The target is a Uma2 family endonuclease from a Gammaproteobacteria bacterium.

Target sequence: MSAQTETWPKPHRLTVDDYYRMAEAGVLSPDDRTELIEGEIIDMPPIGSVHAEVVRLLTRHLSRAVGESGVVSAQLPVRLSLRSEPQPDIALLKPKPTGYRYAHPSANDVLLLIEVSDTTLRYDLGRKARLYANHAVEEYWVVDLAANRVWRHRKPSRTRYIERTEISRGELELPGQLGAVVVRELF

Starting binder sequence: VSELAELFRRYMAVQRELRRIFAAARPDDDDDDDDDDDYYYYFYNGKPREPYELYQRLLSELLYELRQQ

Co-folded model of the target and the binder:
């Protein structure tokens, strides 16, 4: 049996279970900022002061806007699949009676994901956007710190968002008529 | 635990190198309309193949060691 030129070995992929076993084994440093994306452990860059302040501003503003009609989650896991568990800078989640005590939120629990991009813009507009669209995350924002703008993504498809809009002024409406964010206040 | 940690460090080092190769192979324009811009698909098409094969072997060894516990 000869080798076939079209065959490529299937990539081995870590599961979420593997990822947490690595953490339990002490392989992942407590100081590491990582996430599991499509079976790969991805380093997140160190968070700079501007990035961190925008996360704080978003957390405060969104929490005030949604009150008890939503849950604002900052840099905590969202379990999209058995092989993907990102830690987005902000997740706006549906409220649940028990919260998320017994399981991390899934894609169906997400009203909005936000990534704040300092050095990661290509990744957040590329691979991350495809990941979120493939899991039907209804709305996704990328806050571009270098250009003081927000990319709003809507209408997820299997491989991408059909709508992508650049917004640098005015307001961004939250899903579910839960309020709005004044774009200029982020910059 | 020591061997697992070493495999993980090597896995991450090779992954960072693959990301560097992928970034250098792309134009430095801010044209992000291409949804096929995943570094996995770039290396899956065989360019360059050797670092990607090392990456996959390290992952295989990492999984083997992890599941022996």
């Amino acid at each position: 049996m000869s080798a076939q030129t079209e065959t490529w070995p299937k990539p081995h992929r870590l599961t979420v279970d593997d990822y947490y076993r690595m953490a339990e084994a002490g392989v992942l440093s407590p100081d590491d900022r990582t996430e599991l994306i499509e079976g790969e452990i991805i380093d997140m860059p160190p968070i700079g002061s501007v990035h961190a302040e925008v996360v704080r501003l978003l957390t405060r503003h969104l929490s005030r806007a949604v009150g008890e009609s939503g849950v604002v989650s900052a840099q905590l896991p969202v379990r999209l699949s058995l092989r993907s568990e990102p830690q987005p800078d902000i997740a706006l989640l549906k409220p649940k009676p028990t919260g998320y005590r017994y399981a991390h939120p899934s894609a169906n629990d997400v009203l909005l994901l936000i990534e704040v991009s300092d050095t990661t813009l290509r990744y957040d507009l590329g691979r991350k956007a495809r990941l979120y669209a493939n899991h039907a995350v209804e709305e996704y924002w990328v806050v571009d710190l270098a250009a003081n703008r927000v990319w709003r993504h809507r209408k997820p498809s299997r491989t991408r968002y059909i709508e992508r809009t650049e917004i640098s002024r005015g307001e961004l409406e939250l899903p579910g008529q839960l309020g709005a964010v004044v774009v200029r206040e982020l910059f | 635990v020591s061997e697992l940690a070493e495999l993980f460090r090597r896995y991450m080092a090779v992954q960072r190198e693959l990301r560097r190769i992928f970034a250098a192979a792309r134009p430095d324009d801010d044209d992000d309309d291409d949804d096929d811009d995943d570094y996995y698909y770039y290396f899956y098409n065989g360019k360059p193949r050797e670092p990607y094969e090392l990456y996959q072997r390290l992952l295989s060894e990492l999984l083997y060691e992890l599941r022996q516990q």

Every structure and binding effect described here is a computational prediction, not a measurement.

What does L66H do to a third-helix leucine that rests against the target's Asp18, Arg21 and Met22? The mutant is predicted to bind much more weakly than the starting design, and it has no reliable modelled position on the target. Leucine probably suits the nonpolar parts of these side chains better than a polar ring does. The starting design stays.

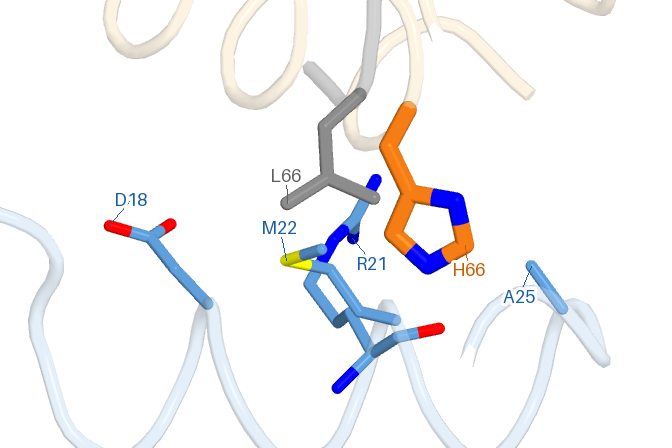
L66H, overlaid on the earlier pose, near the target's Asp18, Arg21 and Met22, with the old side chain gray, the new one orange and target residues blue. Throughout, dashed lines are the polar contacts of just the one model drawn; the description keeps to bonds found in a majority of the models.

What about F8W/L59D, where the binder's first-helix Phe8 nestles among the target's Met22, Val27, Leu28 and Ile41, and its third-helix Leu59 lies against His12 and Leu14? Weaker binding is predicted, the pose is uncertain, and the pair is dropped. Tryptophan may crowd the hydrophobic patch, or aspartate may be costly to bury, but the effects cannot be separated.

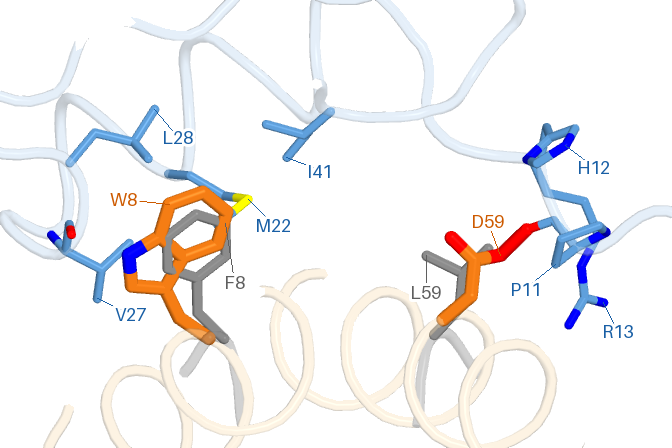
F8W/L59D with the target's His12, Met22, Val27, Leu28 and Ile41.

How does V1I/R49Q fare, changing a terminal valine that grazes the target's Ala25 and a third-helix arginine that leans on its Trp8? Predicted binding is about the same, so neither mutation is kept. Ile1 finds no lasting partner and Gln49 only brushes Trp8, suggesting that the original contacts contribute little.

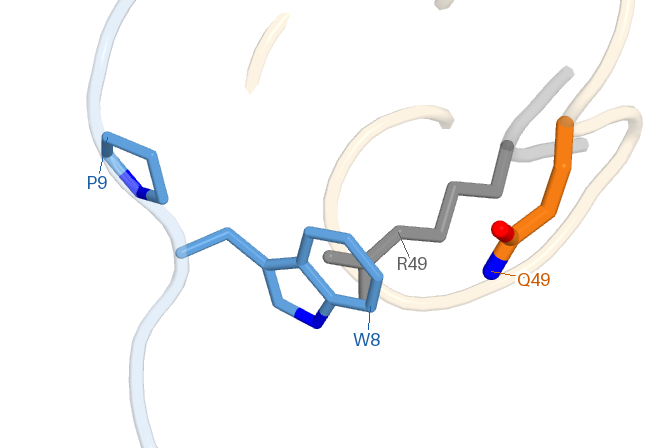
R49Q beside the target's Trp8 and Pro9.

What happens with Y11F, at a first-helix tyrosine in light contact with the target's Leu14, Gly39, Glu40 and Ile41? This mutant is predicted to bind more weakly and is set aside. Phe11 settles against Leu14 and the binder shifts. Its Gln15 and Arg19 gain contacts with the target's Glu40, but its Tyr55 loses a hydrogen bond to Glu40 and its Arg67 a salt bridge to Asp18. The missing hydroxyl may have helped position the binder.

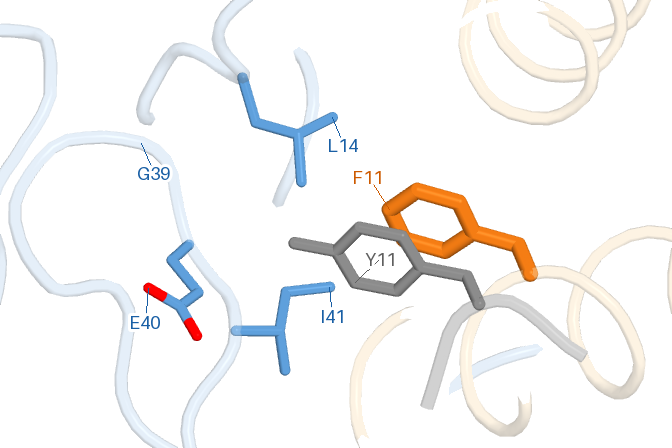
Y11F among the target's Leu14, Gly39, Glu40 and Ile41.

And L59T, at the third-helix leucine lying against the target's His12 and Leu14? It is predicted to bind more tightly and becomes the best design so far. Thr59 keeps the His12 contact but gives up Leu14, and the binder's Gln56 loses its hydrogen bond to the His12 backbone. These losses do not explain the gain, though a small, uncharged side chain may fit this loop more comfortably.

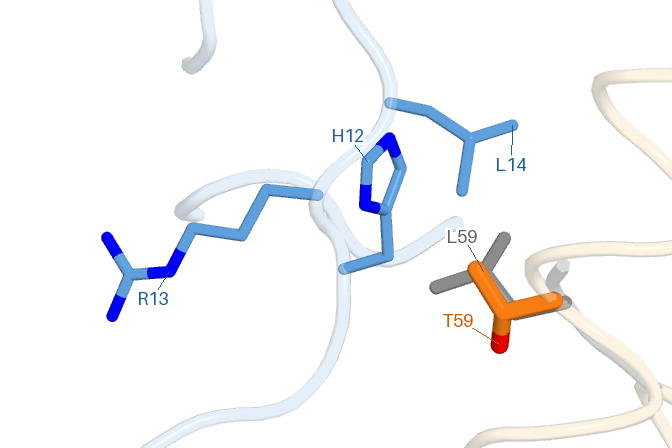
L59T beside the target's His12, Arg13 and Leu14.

With Thr59 in place, what comes of P27A/D34F, at two binder loop residues that have no persistent target contact? Predicted binding hardly moves, and the pair is not kept. Ala27 stays free, while Phe34 makes a backbone hydrogen bond to the target's Arg130 and the binder's Tyr52 bonds to the backbone of Pro9. Added hydrogen bonds evidently need not bring a net gain.

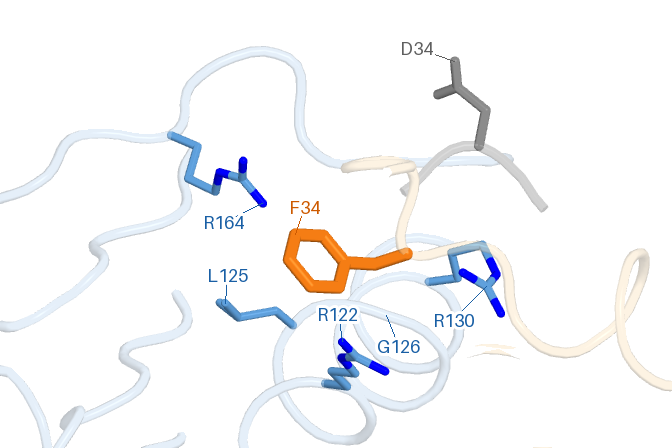
D34F, with the old binder overlaid on the new pose, near the target's Arg122, Leu125, Arg130 and Arg164.

What does P27A do alone, at that same unengaged proline? No real change in binding is predicted, so the proline stays. Ala27 again has no regular partner, although the binder's Asp35 and Ser60 gain hydrogen bonds to the target's Arg130 and His12, respectively. The loop seems not to need proline's stiffness here.

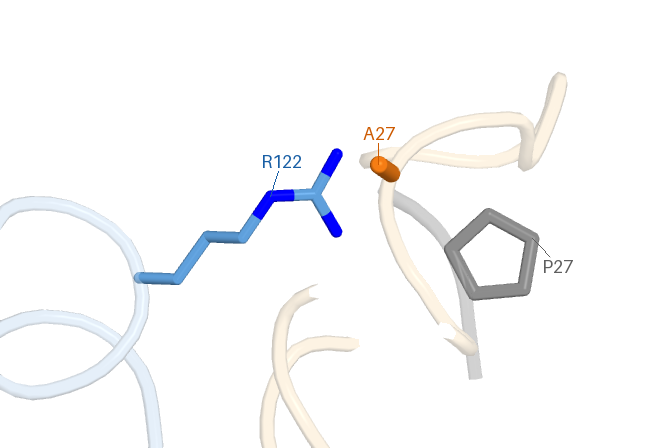
P27A near the target's Arg122.

How about D28P/K47P, replacing a loop aspartate that skims the target's Arg122 and a loop lysine with no consistent contact? The mutant is predicted to bind about as well as the best design so far and is not adopted. The pose shifts, Pro28 lets go of Arg122, and Pro47 meets the target's Trp8. The binder also gains a salt bridge from Asp36 to Arg130 and hydrogen bonds from Tyr52 and Ser60, apparently without net benefit.

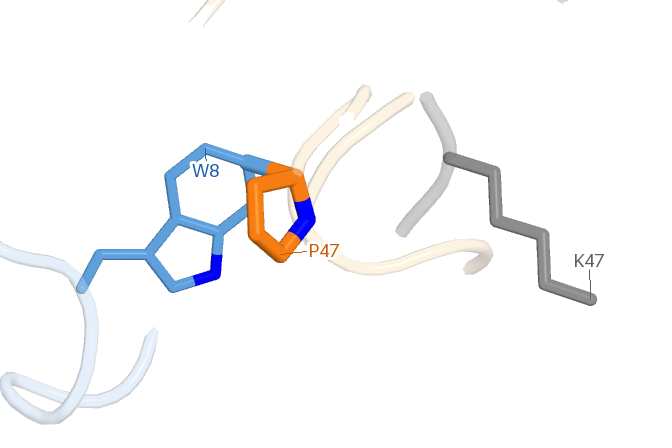
K47P beside the target's Trp8, with the old binder overlaid on the new pose.

What follows from Q15M, at a first-helix glutamine that hydrogen-bonds to the backbone of the target's Ile41? Binding is predicted to weaken, so the glutamine stays. Met15 rests on the target's Glu40, and the binder's Tyr55 loses its hydrogen bond to that residue. Methionine cannot replace the amide's bond to the strand backbone, and new packing by the binder's Tyr11 and Arg49 seems not to compensate.

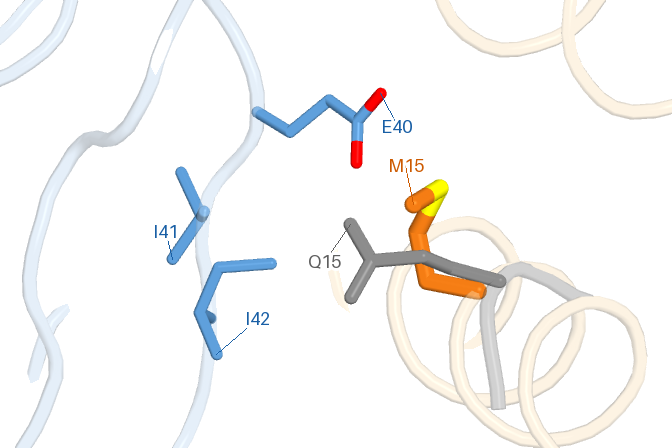
Q15M beside the target's Glu40, Ile41 and Ile42.

What is the effect of S60T/L66K in the third helix, where Ser60 just reaches the target's His12 and Leu66 covers Asp18, Arg21 and Met22? Far weaker binding is predicted, with no dependable pose, and both are discarded. Lysine would put a positive charge near Arg21 and remove a hydrophobic partner from Met22. That fits the L66H result, although Thr60 may share the blame.

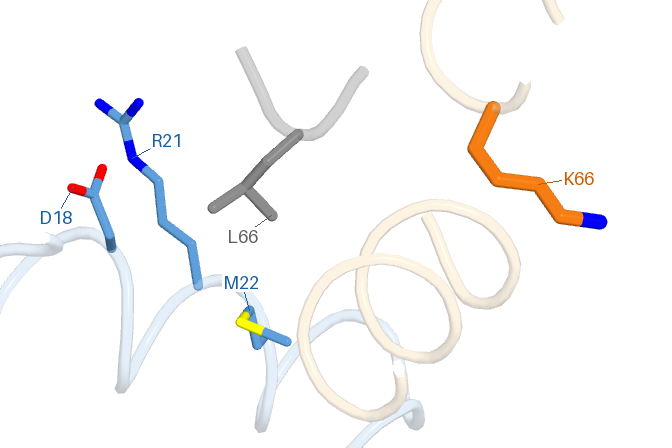
L66K, overlaid on the earlier pose, near the target's Asp18, Arg21 and Met22.

Does N45F matter, at a second-helix asparagine with no stable hold on the target? Predicted binding is essentially unchanged, and the mutation is left behind. Phe45 does lie against the target's Trp8, but that loop residue may be too exposed or mobile for another ring to add much.

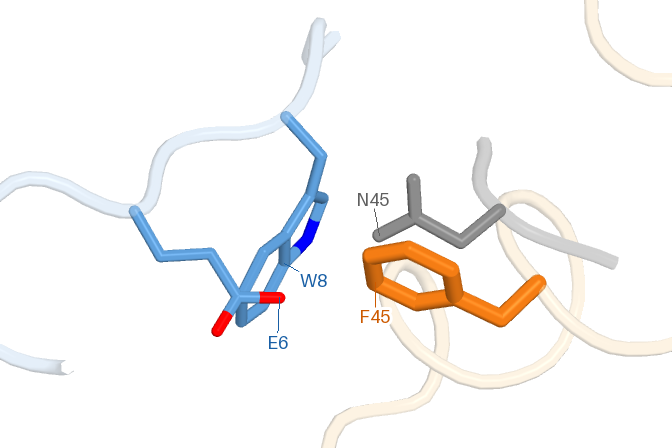
N45F near the target's Glu6 and Trp8.

What does D34F do by itself, at a loop aspartate lacking a regular partner? The mutant is predicted to bind much as before and is not retained. Phe34 only grazes the target's Arg130, while the binder's Arg16 packs against Asp43 and its Tyr52 bonds to the Pro9 backbone. The ring appears to find no pocket.

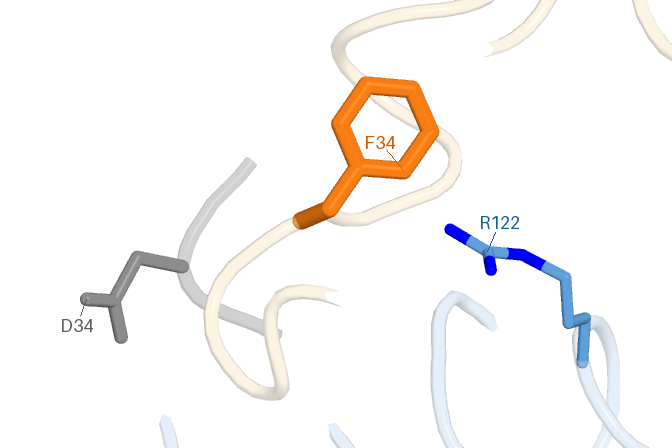
D34F near the target's Arg122, with the old binder overlaid on the new pose.

What about Y11L/D33W, given that the binder's Tyr11 now touches the target's Leu14 and hydrogen-bonds to the Ile41 backbone, while its loop residue Asp33 brushes Arg130? This pair is predicted to bind much more weakly and is dropped. Leu11 loses the tyrosine's contacts, Trp33 makes a backbone hydrogen bond to Arg130, and the pose shifts, bringing the binder's Asp35 near the like charge of the target's Glu38. Losing the tyrosine is a plausible cause, as with Y11F, but D33W is not tested alone.

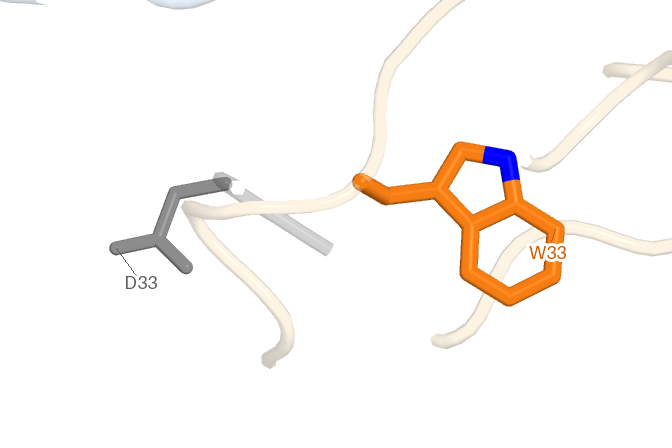
D33W, with the old binder overlaid on the new pose and no target residue close enough to draw.

How does Q15M/Y41A turn out, combining the glutamine bonded to the target's Ile41 backbone with a second-helix tyrosine that makes no lasting contact? The prediction is much weaker binding, and neither is kept. Met15 again lies on the target's Glu40, the binder's Tyr55 again loses its bond there, and Ala41 has no partner. The drop exceeds that of Q15M alone, so the binder's Tyr41 may matter indirectly, perhaps by supporting its helix.

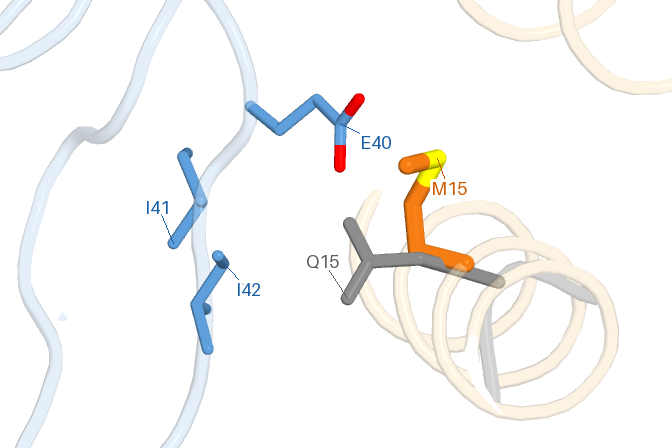
Q15M with the target's Glu40, Ile41 and Ile42.

What does D34F/D36L bring, at the unpartnered loop aspartate and a second-helix aspartate that skims the target's Arg130? Tighter binding is predicted, making this the best design so far. Leu36 packs against the target's Glu38, and Phe34 makes a backbone hydrogen bond to Arg130. The binder's Tyr41, Tyr44 and Tyr52 also gain contacts with the target's Trp8 and Pro9. Since D34F alone is neutral, D36L probably makes the difference, possibly only in combination. It may help by trading a negative charge near Glu38 for nonpolar contact.

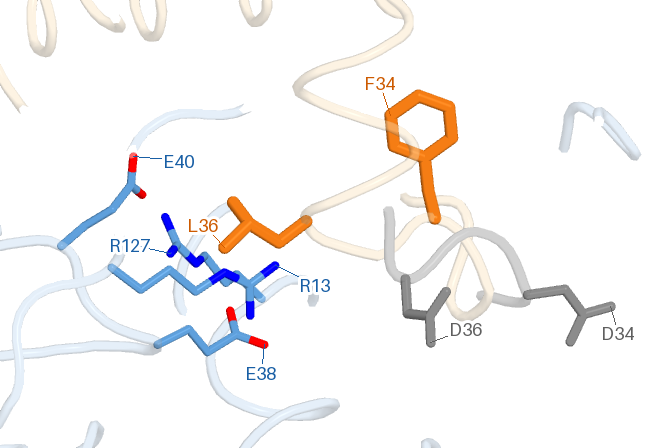
D34F/D36L, with the old binder overlaid on the new pose, near the target's Arg13, Glu38, Glu40 and Arg127.

Building on that, what happens with Q15F/D32Y, where the binder's Gln15 bonds to the target's Ile41 backbone and its loop residue Asp32 lightly touches Leu125, Arg130, Thr159 and Arg164? The mutant is predicted to bind far more weakly and is not kept. The pose shifts, with Phe15 on the target's Ile42 and Tyr32 on its Tyr123. The binder loses its Phe34 bond to Arg130, its Asp37 salt bridge to Lys10 and its Tyr40 packing on Pro11. Like methionine, phenylalanine cannot make glutamine's hydrogen bond, though D32Y may also contribute.

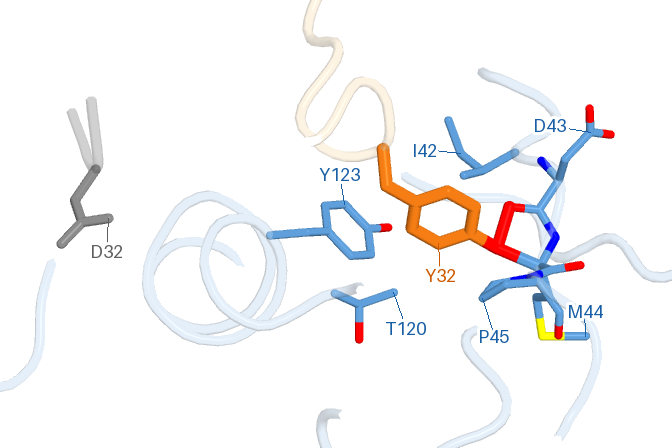
D32Y, with the old binder overlaid on the new pose, near the target's Ile42, Asp43 and Tyr123.

The best design overall carries D34F/D36L/L59T. It is predicted to bind much more tightly than the starting design, with a confidently modelled interface.

Final binder sequence: VSELAELFRRYMAVQRELRRIFAAARPDDDDDDFDLDDYYYYFYNGKPREPYELYQRLTSELLYELRQQ

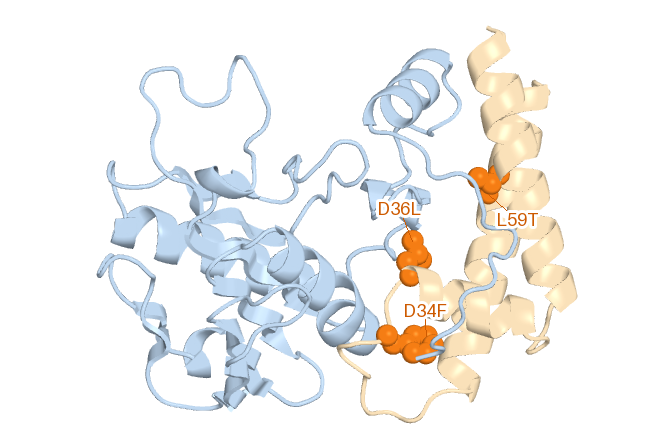
The final complex, with the target pale blue, the binder pale orange and the side chains that differ from the start as orange spheres.

What, then, does this target want from a binder? The predictions favor hydrophobic cover around its Met22, Val27, Leu28 and Ile41, supplied by the binder's Leu4, Phe8, Met12, Leu62 and Leu66. Along the target's strand they favor polar partners: Tyr11 and Gln15 for the Ile41 backbone, Tyr40 and Tyr55 for Glu40, and Arg16 and Arg19 for Asp43. The target's loop from Trp8 to His12 is met by binder tyrosines, Gln56 and a small threonine at position 59, while leucine is preferred to aspartate at binder position 36, beside the target's Glu38.

The predictions argue against polar or charged replacements for the binder's Leu66, and against swapping its Tyr11 or Gln15 for side chains that cannot hydrogen-bond. They give little reason to add contacts with the target's Trp8 or Arg130 for their own sake.